How can a small protein grip a surface where nonpolar side chains lie among charges of both signs and exposed backbone groups? That is the problem posed by this site on a bacterial GIY-YIG domain-containing protein, built from helices, strands and loops. Covering nonpolar atoms is generally favorable, but any polar group stripped of water needs a new partner.

Target sequence: MNEGWQLYIVQTAAGALYTGITTDVTRRVEQHAAGRGARALRGRGPLALVYRCDAGDRAAASRLEYQVKQLSRQQKLRLVAQQPDCLVSWLTQAG

Starting minibinder, 87 residues: MEEFMRLVRAIAEAAERYLRGEPSEETARRAEEAVRELARLLLSEEFRRPRRYRDVNVRQLAKRARRAGLTEVASQLEELLRRIESQ

The predicted pose of the binder on its target:
């Protein structure tokens, strides 16, 4: 499926922010919570989803994921606080 | 967001205590209160519109509470999920 990718951010119990892309956020978050997802999130529960947005096709989602991962922690916290509907626009303004 | 994470943590920790074999009426009562507070927060206008992540979190808490045997907490979370999904 070329469309339907979403970018999401999960927060750990310690407050760390993890960025990912997937076609099924519900299933992916369940995998993380069960310890079957990203190794970086294992043992870091409870986890909470704190952001999600439509990211288009896989290539577009991958570009957004890269850009979000380059943000400082402060910038990620601001992204989560502001909850933009259009991540592309938000990232363009943030630089 | 601090309030959201505090409530999520409180409910998850109650479920963990039950899974470890440490159930108590006090733990269940406090977790039920946390669910009511979470419902008020997640159904508020400011939290509802831009927060397309509410259902995922509530679903996961409900599953964990059910597995832990926190039956009333799980039932309340499942009802909250239905309300969110009907919006």
């Amino acid at each position: 499926m070329n469309e339907g990718w979403q970018l999401y951010i999960v927060q750990t119990a310690a407050g760390a922010l993890y960025t990912g892309i997937t076609t099924d956020v519900t299933r992916r978050v369940e995998q993380h919570a069960a310890g079957r997802g990203a190794r970086a999130l294992r043992g870091r529960g409870p986890l909470a989803l704190v952001y999600r947005c439509d990211a288009g096709d896989r290539a577009a989602a991958s570009r957004l994921e890269y850009q979000v991962k380059q943000l400082s922690r402060q910038q990620k916290l601001r992204l989560v606080a502001q909850q933009p509907d259009c991540l592309v626009s938000w990232l363009t303004q943030a630089g | 967001m601090e309030e959201f994470m505090r409530l999520v943590r409180a409910i998850a920790e109650a479920a963990e205590r039950y899974l470890r074999g440490e159930p108590s009426e006090e733990t269940a009562r406090r977790a039920e209160e946390a669910v009511r507070e979470l419902a008020r927060l997640l159904l508020s206008e400011e939290f509802r519109r831009p927060r397309r992540y509410r259902d995922v979190n509530v679903r996961q808490l409900a599953k964990r509470a059910r597995r832990a045997g926190l039956t009333e907490v799980a039932s309340q979370l499942e009802e909250l999920l239905r309300r969110i999904e009907s919006q």

The structures and all effects on binding come from a prediction model, so they are presumably sensible guesses rather than measurements. Each step makes replacements in the current lead, the best binder so far, and is compared with it.

Q: What happens when R51K, R52Y, Y53D and N57F are made in helix 3 of the starting binder?

A: Predicted binding is greatly reduced. Originally, binder Y53 lies against target L49 and V50, while binder R52 and N57 supply hydrogen bonds. Aspartate would seem ill suited to that nonpolar patch, but the variant cannot be placed reliably, so the cause is uncertain.

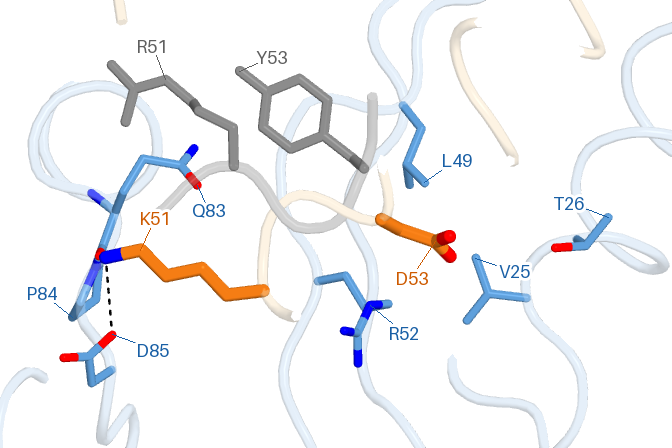
Y53D and R51K near target L49 and Q83, with old side chains gray, new ones orange and target residues blue. Dashes in these pictures mark polar contacts in a single prediction; the discussion ignores those that don't recur across predictions.

Q: How do F4Y, R49F, R52K and R59Q fare?

A: The modelled interaction gets much weaker. Binder K52 keeps the backbone hydrogen bond to target R52 and adds a salt bridge to target D85. Binder positions 4 and 49 lose marginal contacts, and binder M5 leaves target Q11. These small changes hardly explain the drop.

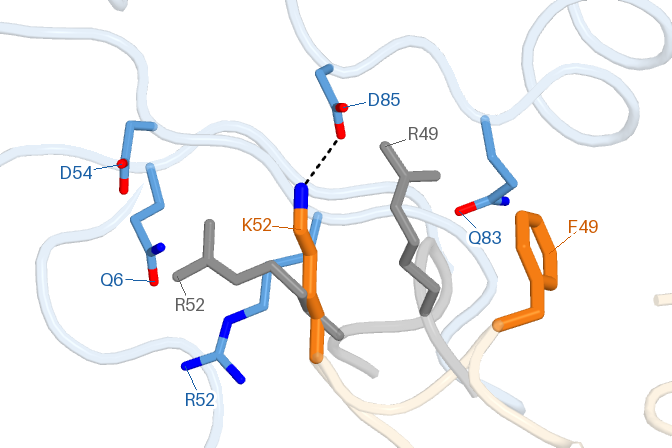
R52K and R49F near target R52 and D85.

Q: What do M1F and V56A do?

A: Predicted affinity decreases sharply, and no dependable arrangement emerges. In the current lead, binder M1 touches target V50 and V80, and binder V56 nestles among target T26, V29 and L49. Alanine may underfill that space, though either replacement could be responsible.

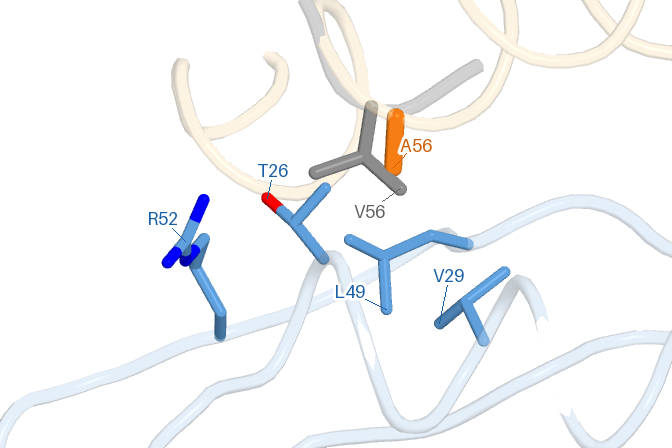
V56A, laid onto the earlier design's pose, near target T26, V29 and L49.

Q: What about R49Q with N57M?

A: Predicted binding is strongly reduced, with no trustworthy placement. Binder R49 only grazes target D85, whereas binder N57 hydrogen-bonds to the backbone of target L49. Losing the small polar amide may matter.

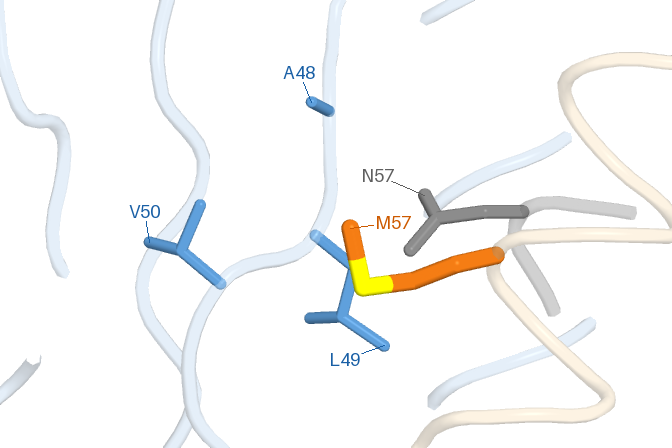
N57M beside target A48, L49 and V50.

Q: What follows from R9F in helix 1 and Q60V in helix 3?

A: The modelled interaction gets much stronger, and this becomes the current lead. Where arginine skims target A13 and P46, binder F9 rests against target T12, A13, P46, L47 and A48. Binder V60 turns glancing contact with target V29 and E30 into close packing. Both plausibly bury more nonpolar surface, and the credit cannot be divided.

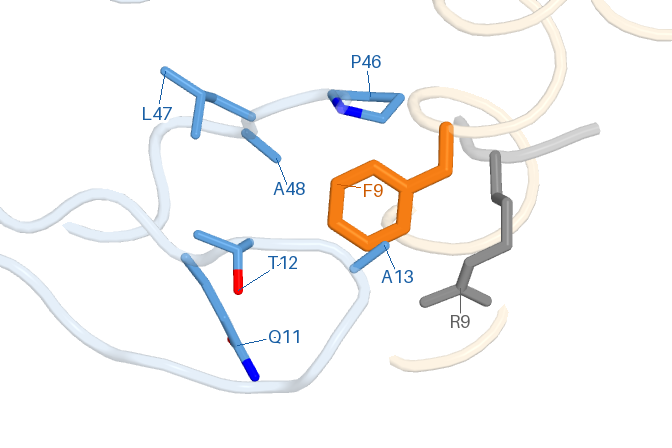
R9F among target T12, A13, P46, L47 and A48.

Q: How does the current lead respond to V8I and R52E?

A: Predicted affinity decreases. Binder E52 forms a salt bridge with target R52, but the backbone hydrogen bond to that residue disappears, and binder position 8 loosens against target A48. The new charge pair apparently fails to repay those losses.

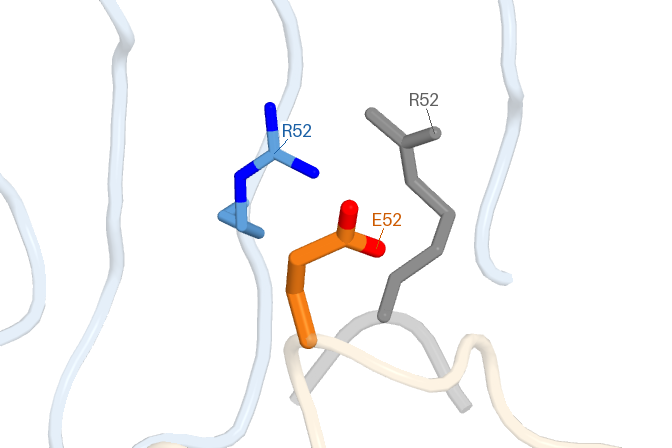
R52E beside target R52, with the old binder laid onto the new pose.

Q: What comes of M5L, A12G, P50Y and Y53L?

A: Predicted binding is improved, and all four join the current lead. In the binder's loop, Y50 reaches target Q83, where proline has no lasting contact. Binder L53 keeps target L49 and V50 and trades Q83 for Y51, while binder R49 gains a hydrogen bond to the backbone of target A81. These gains may outweigh looser packing at binder position 5; position 12 stays peripheral.

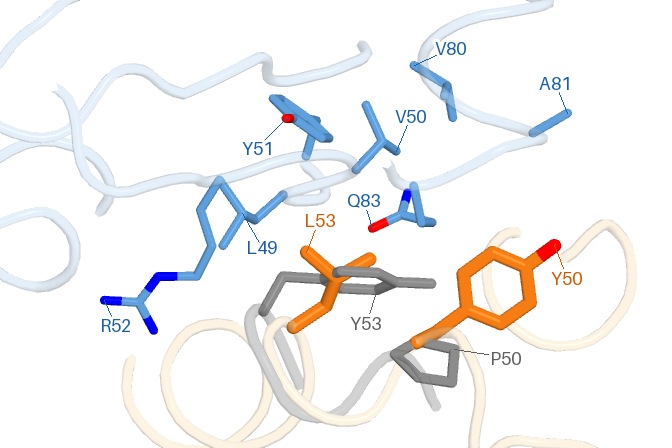
Y53L and P50Y near target L49, V50, Y51 and Q83.

Q: What is the effect of L53M, N57W, R59Q and R64D?

A: Predicted affinity decreases steeply. Binder positions 53, 57 and 59 keep their partners, but D64 loses arginine's salt bridge to target E30 and most of its contact with target A33 and A34. Placing an acid near that glutamate may contribute.

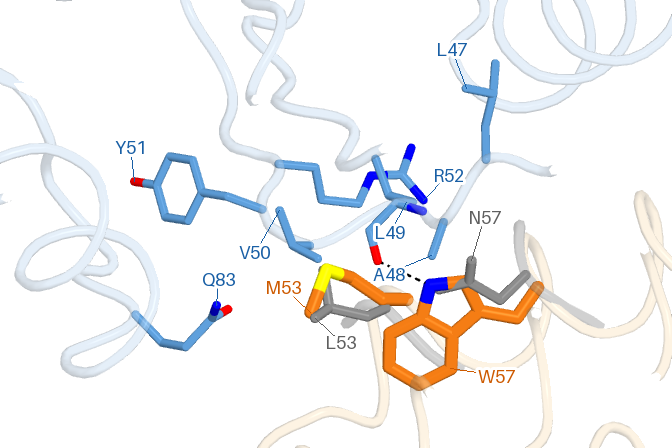
L53M and N57W along target L49, V50, Y51 and R52.

Q: How does a step with R49Y, Y50N, L53M and V56Q turn out?

A: The modelled interaction gets weaker. Binder N50 hydrogen-bonds to target Q83 and binder M53 preserves the strand contacts. However, binder Y49 disengages, Q56 loses target T26 and V29, and binder R52 loses its salt bridge to target D85. The cost may be spread across several positions.

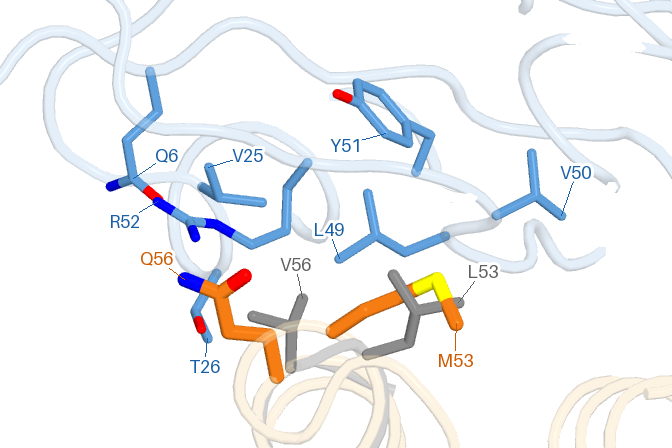
L53M and V56Q near target V25, L49, V50 and Y51.

Q: What do V8I and R59E bring?

A: Predicted binding is essentially unchanged, and the current lead stays. Binder position 8 still meets target A48, and position 59 still meets target T26 despite the charge reversal, suggesting that this contact depends little on charge.

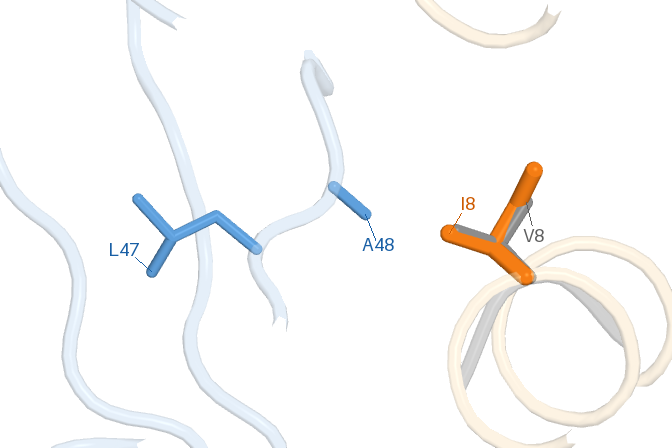
V8I beside target L47 and A48.

Q: What happens with R52Y and N57H?

A: Predicted affinity decreases greatly. Binder H57 retains the hydrogen bond to target L49. Binder Y52 keeps its backbone hydrogen bond but lacks arginine's salt bridge to target D85 and its bonds to the backbone of target R52 and P84, a plausible source of the decline.

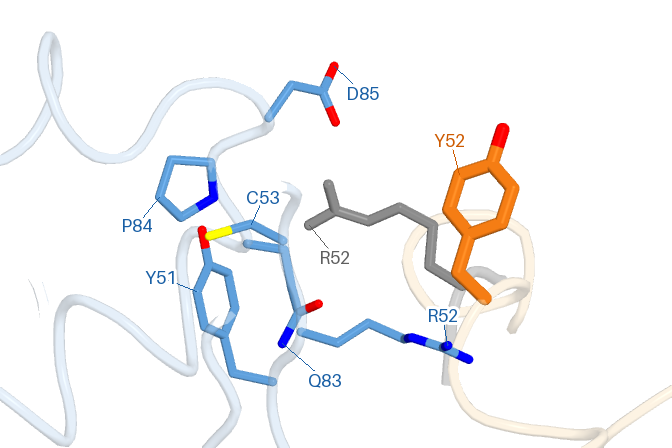
R52Y near target R52, P84 and D85.

Q: Where do R52K and D55E take the design?

A: Predicted affinity stays about level, and neither replacement is kept. Binder K52 gives up arginine's hydrogen bonds but still pairs with target D85, while binder E55 drops the salt bridge to target R52. Those lost contacts seem dispensable here, perhaps because the charge pair with D85 survives.

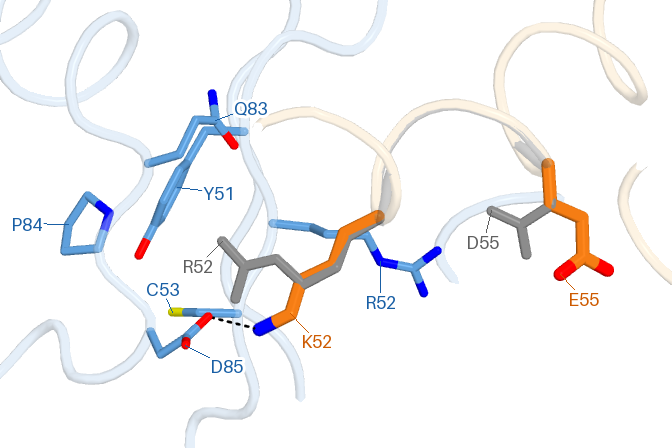
R52K and D55E near target R52, P84 and D85.

Q: How do M1L, R49W, N57W and R64V fare?

A: The modelled interaction gets far weaker. Binder W49 gives up the hydrogen bond to target A81, and binder V64 cannot pair with target E30. These polar losses are possible causes, since binder M1 is already marginal and W57 still engages target L49.

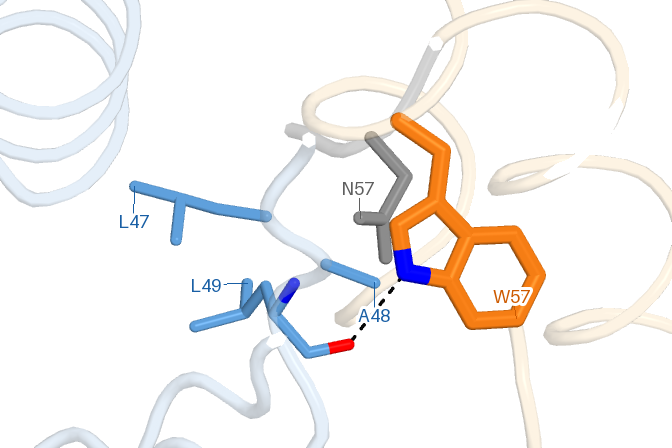
N57W beside target L47, A48 and L49.

Q: What results from R49I, L53N, V56D and R64Q?

A: Predicted binding is severely reduced. Binder N53 and D56 find polar partners, including target Q83, T26 and R52, but much of the packing on the target's strand and helix goes. Binder I49 disengages, and binder Q64 lacks the salt bridge to target E30. The new polar bonds apparently cannot make up for all this.

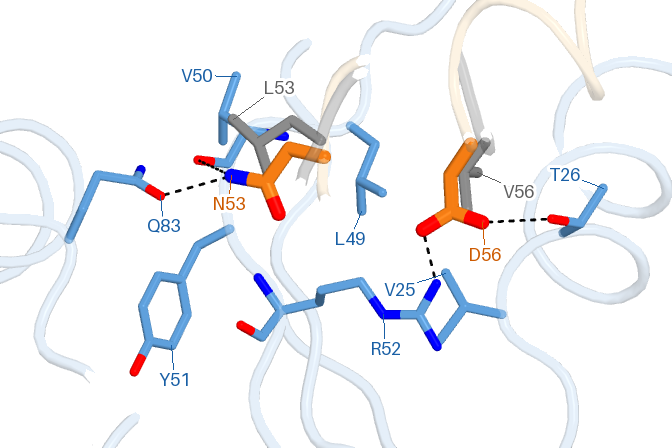
L53N and V56D near target T26, L49, V50, R52 and Q83.

Q: What about V8L, F9K, G12L and L53Y?

A: Predicted affinity decreases by a wide margin. Binder L8 and Y53 keep their positions' contacts, and L12 settles against target P46. Binder K9, however, retains only target P46 from phenylalanine's broad footprint. Uncovering that patch is a likely cost, though binder R49 and D55 also lose their partners.

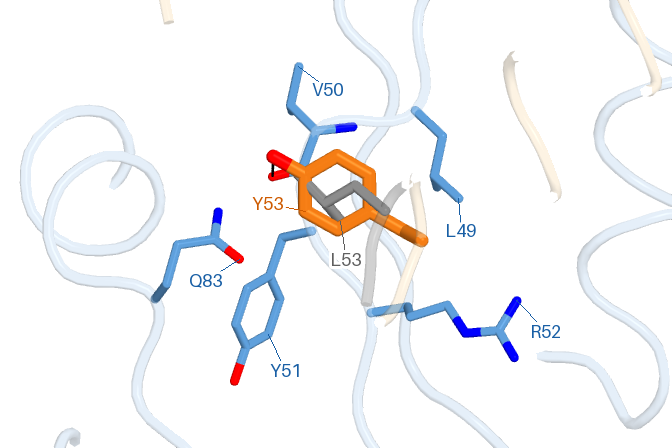
L53Y along target L49, V50 and Y51.

Q: How does the current lead respond to L5Y, G12V, R52E and R59T?

A: The modelled interaction gets much weaker, and the binder's position becomes uncertain. Glutamate at binder position 52 could repel target D85, the partner of the original arginine, but without a reliable structure that remains a guess.

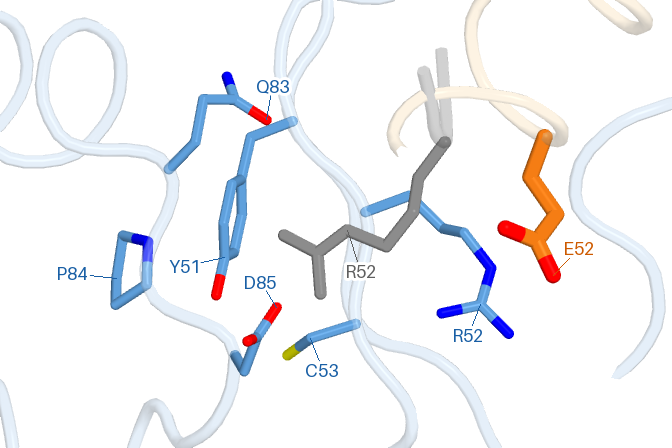
R52E near target R52, P84 and D85.

Q: What do V56M and R64W do?

A: Predicted binding is sharply reduced. Binder M56 loses target V25, and binder W64 reaches target P46 but forfeits the salt bridge to target E30. Binder V60 also leaves target V29 and E30, so the bulkier side chains may hold the two helices apart.

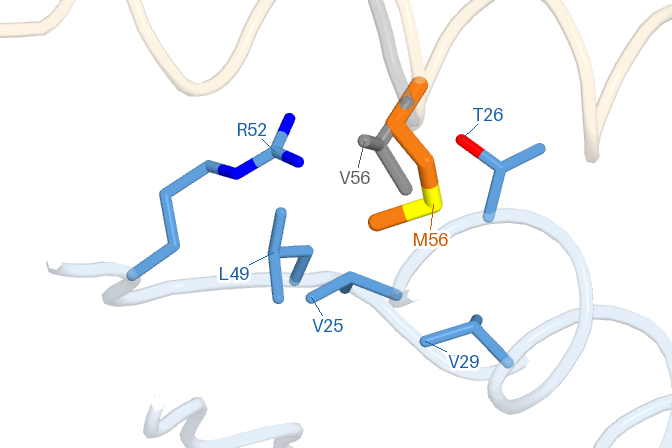
V56M near target V25, T26, V29 and L49.

Q: What follows from V8D, L53V, R59Y and V60I?

A: Predicted affinity decreases. Binder positions 53, 59 and 60 keep their partners, but binder D8 only brushes target L47 and A48. A charge beside those nonpolar residues may be costly, and binder F9, D55 and V56 also shed contacts.

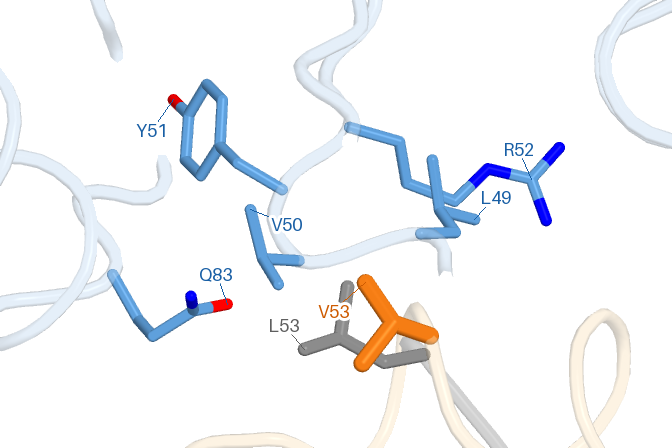
L53V along target L49, V50 and Y51.

The best design overall carries M5L, R9F, A12G, P50Y, Y53L and Q60V. Its predicted binding is greatly improved over the start, and its interface is modelled with confidence.

Final sequence: MEEFLRLVFAIGEAAERYLRGEPSEETARRAEEAVRELARLLLSEEFRRYRRLRDVNVRVLAKRARRAGLTEVASQLEELLRRIESQ

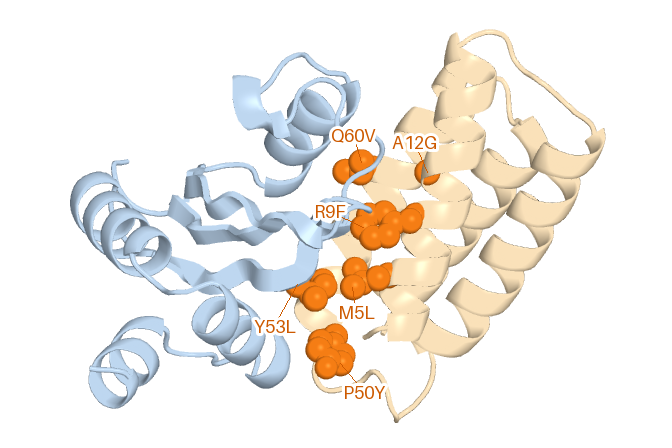
The final complex, with the target pale blue, the binder pale orange and side chains that differ from the start as orange spheres.

The predictions favor a nonpolar core with polar anchors around it. On the binder's helix 1, that means an aromatic F9 spread over target Q11 to A13 and P46 to A48. On helix 3, it means an aliphatic residue such as leucine at 53 along target L49 to Y51, and compact valines at 56 and 60 against the target helix around V29.

Around that core, the favored binder has a positive residue at 52 for target D85, arginine at 64 for target E30, and asparagine at 57 for the backbone of target L49, while its loop residues R49 and Y50 reach the region of target A81 and Q83. Binder position 59 appears more tolerant. Because replacements always come in groups, each preference is an inference. With that caution, the predictions argue against polar or charged residues in the core, a smaller or bulkier residue at 56, larger residues at 57, and removing the positive charge at 52 or 64.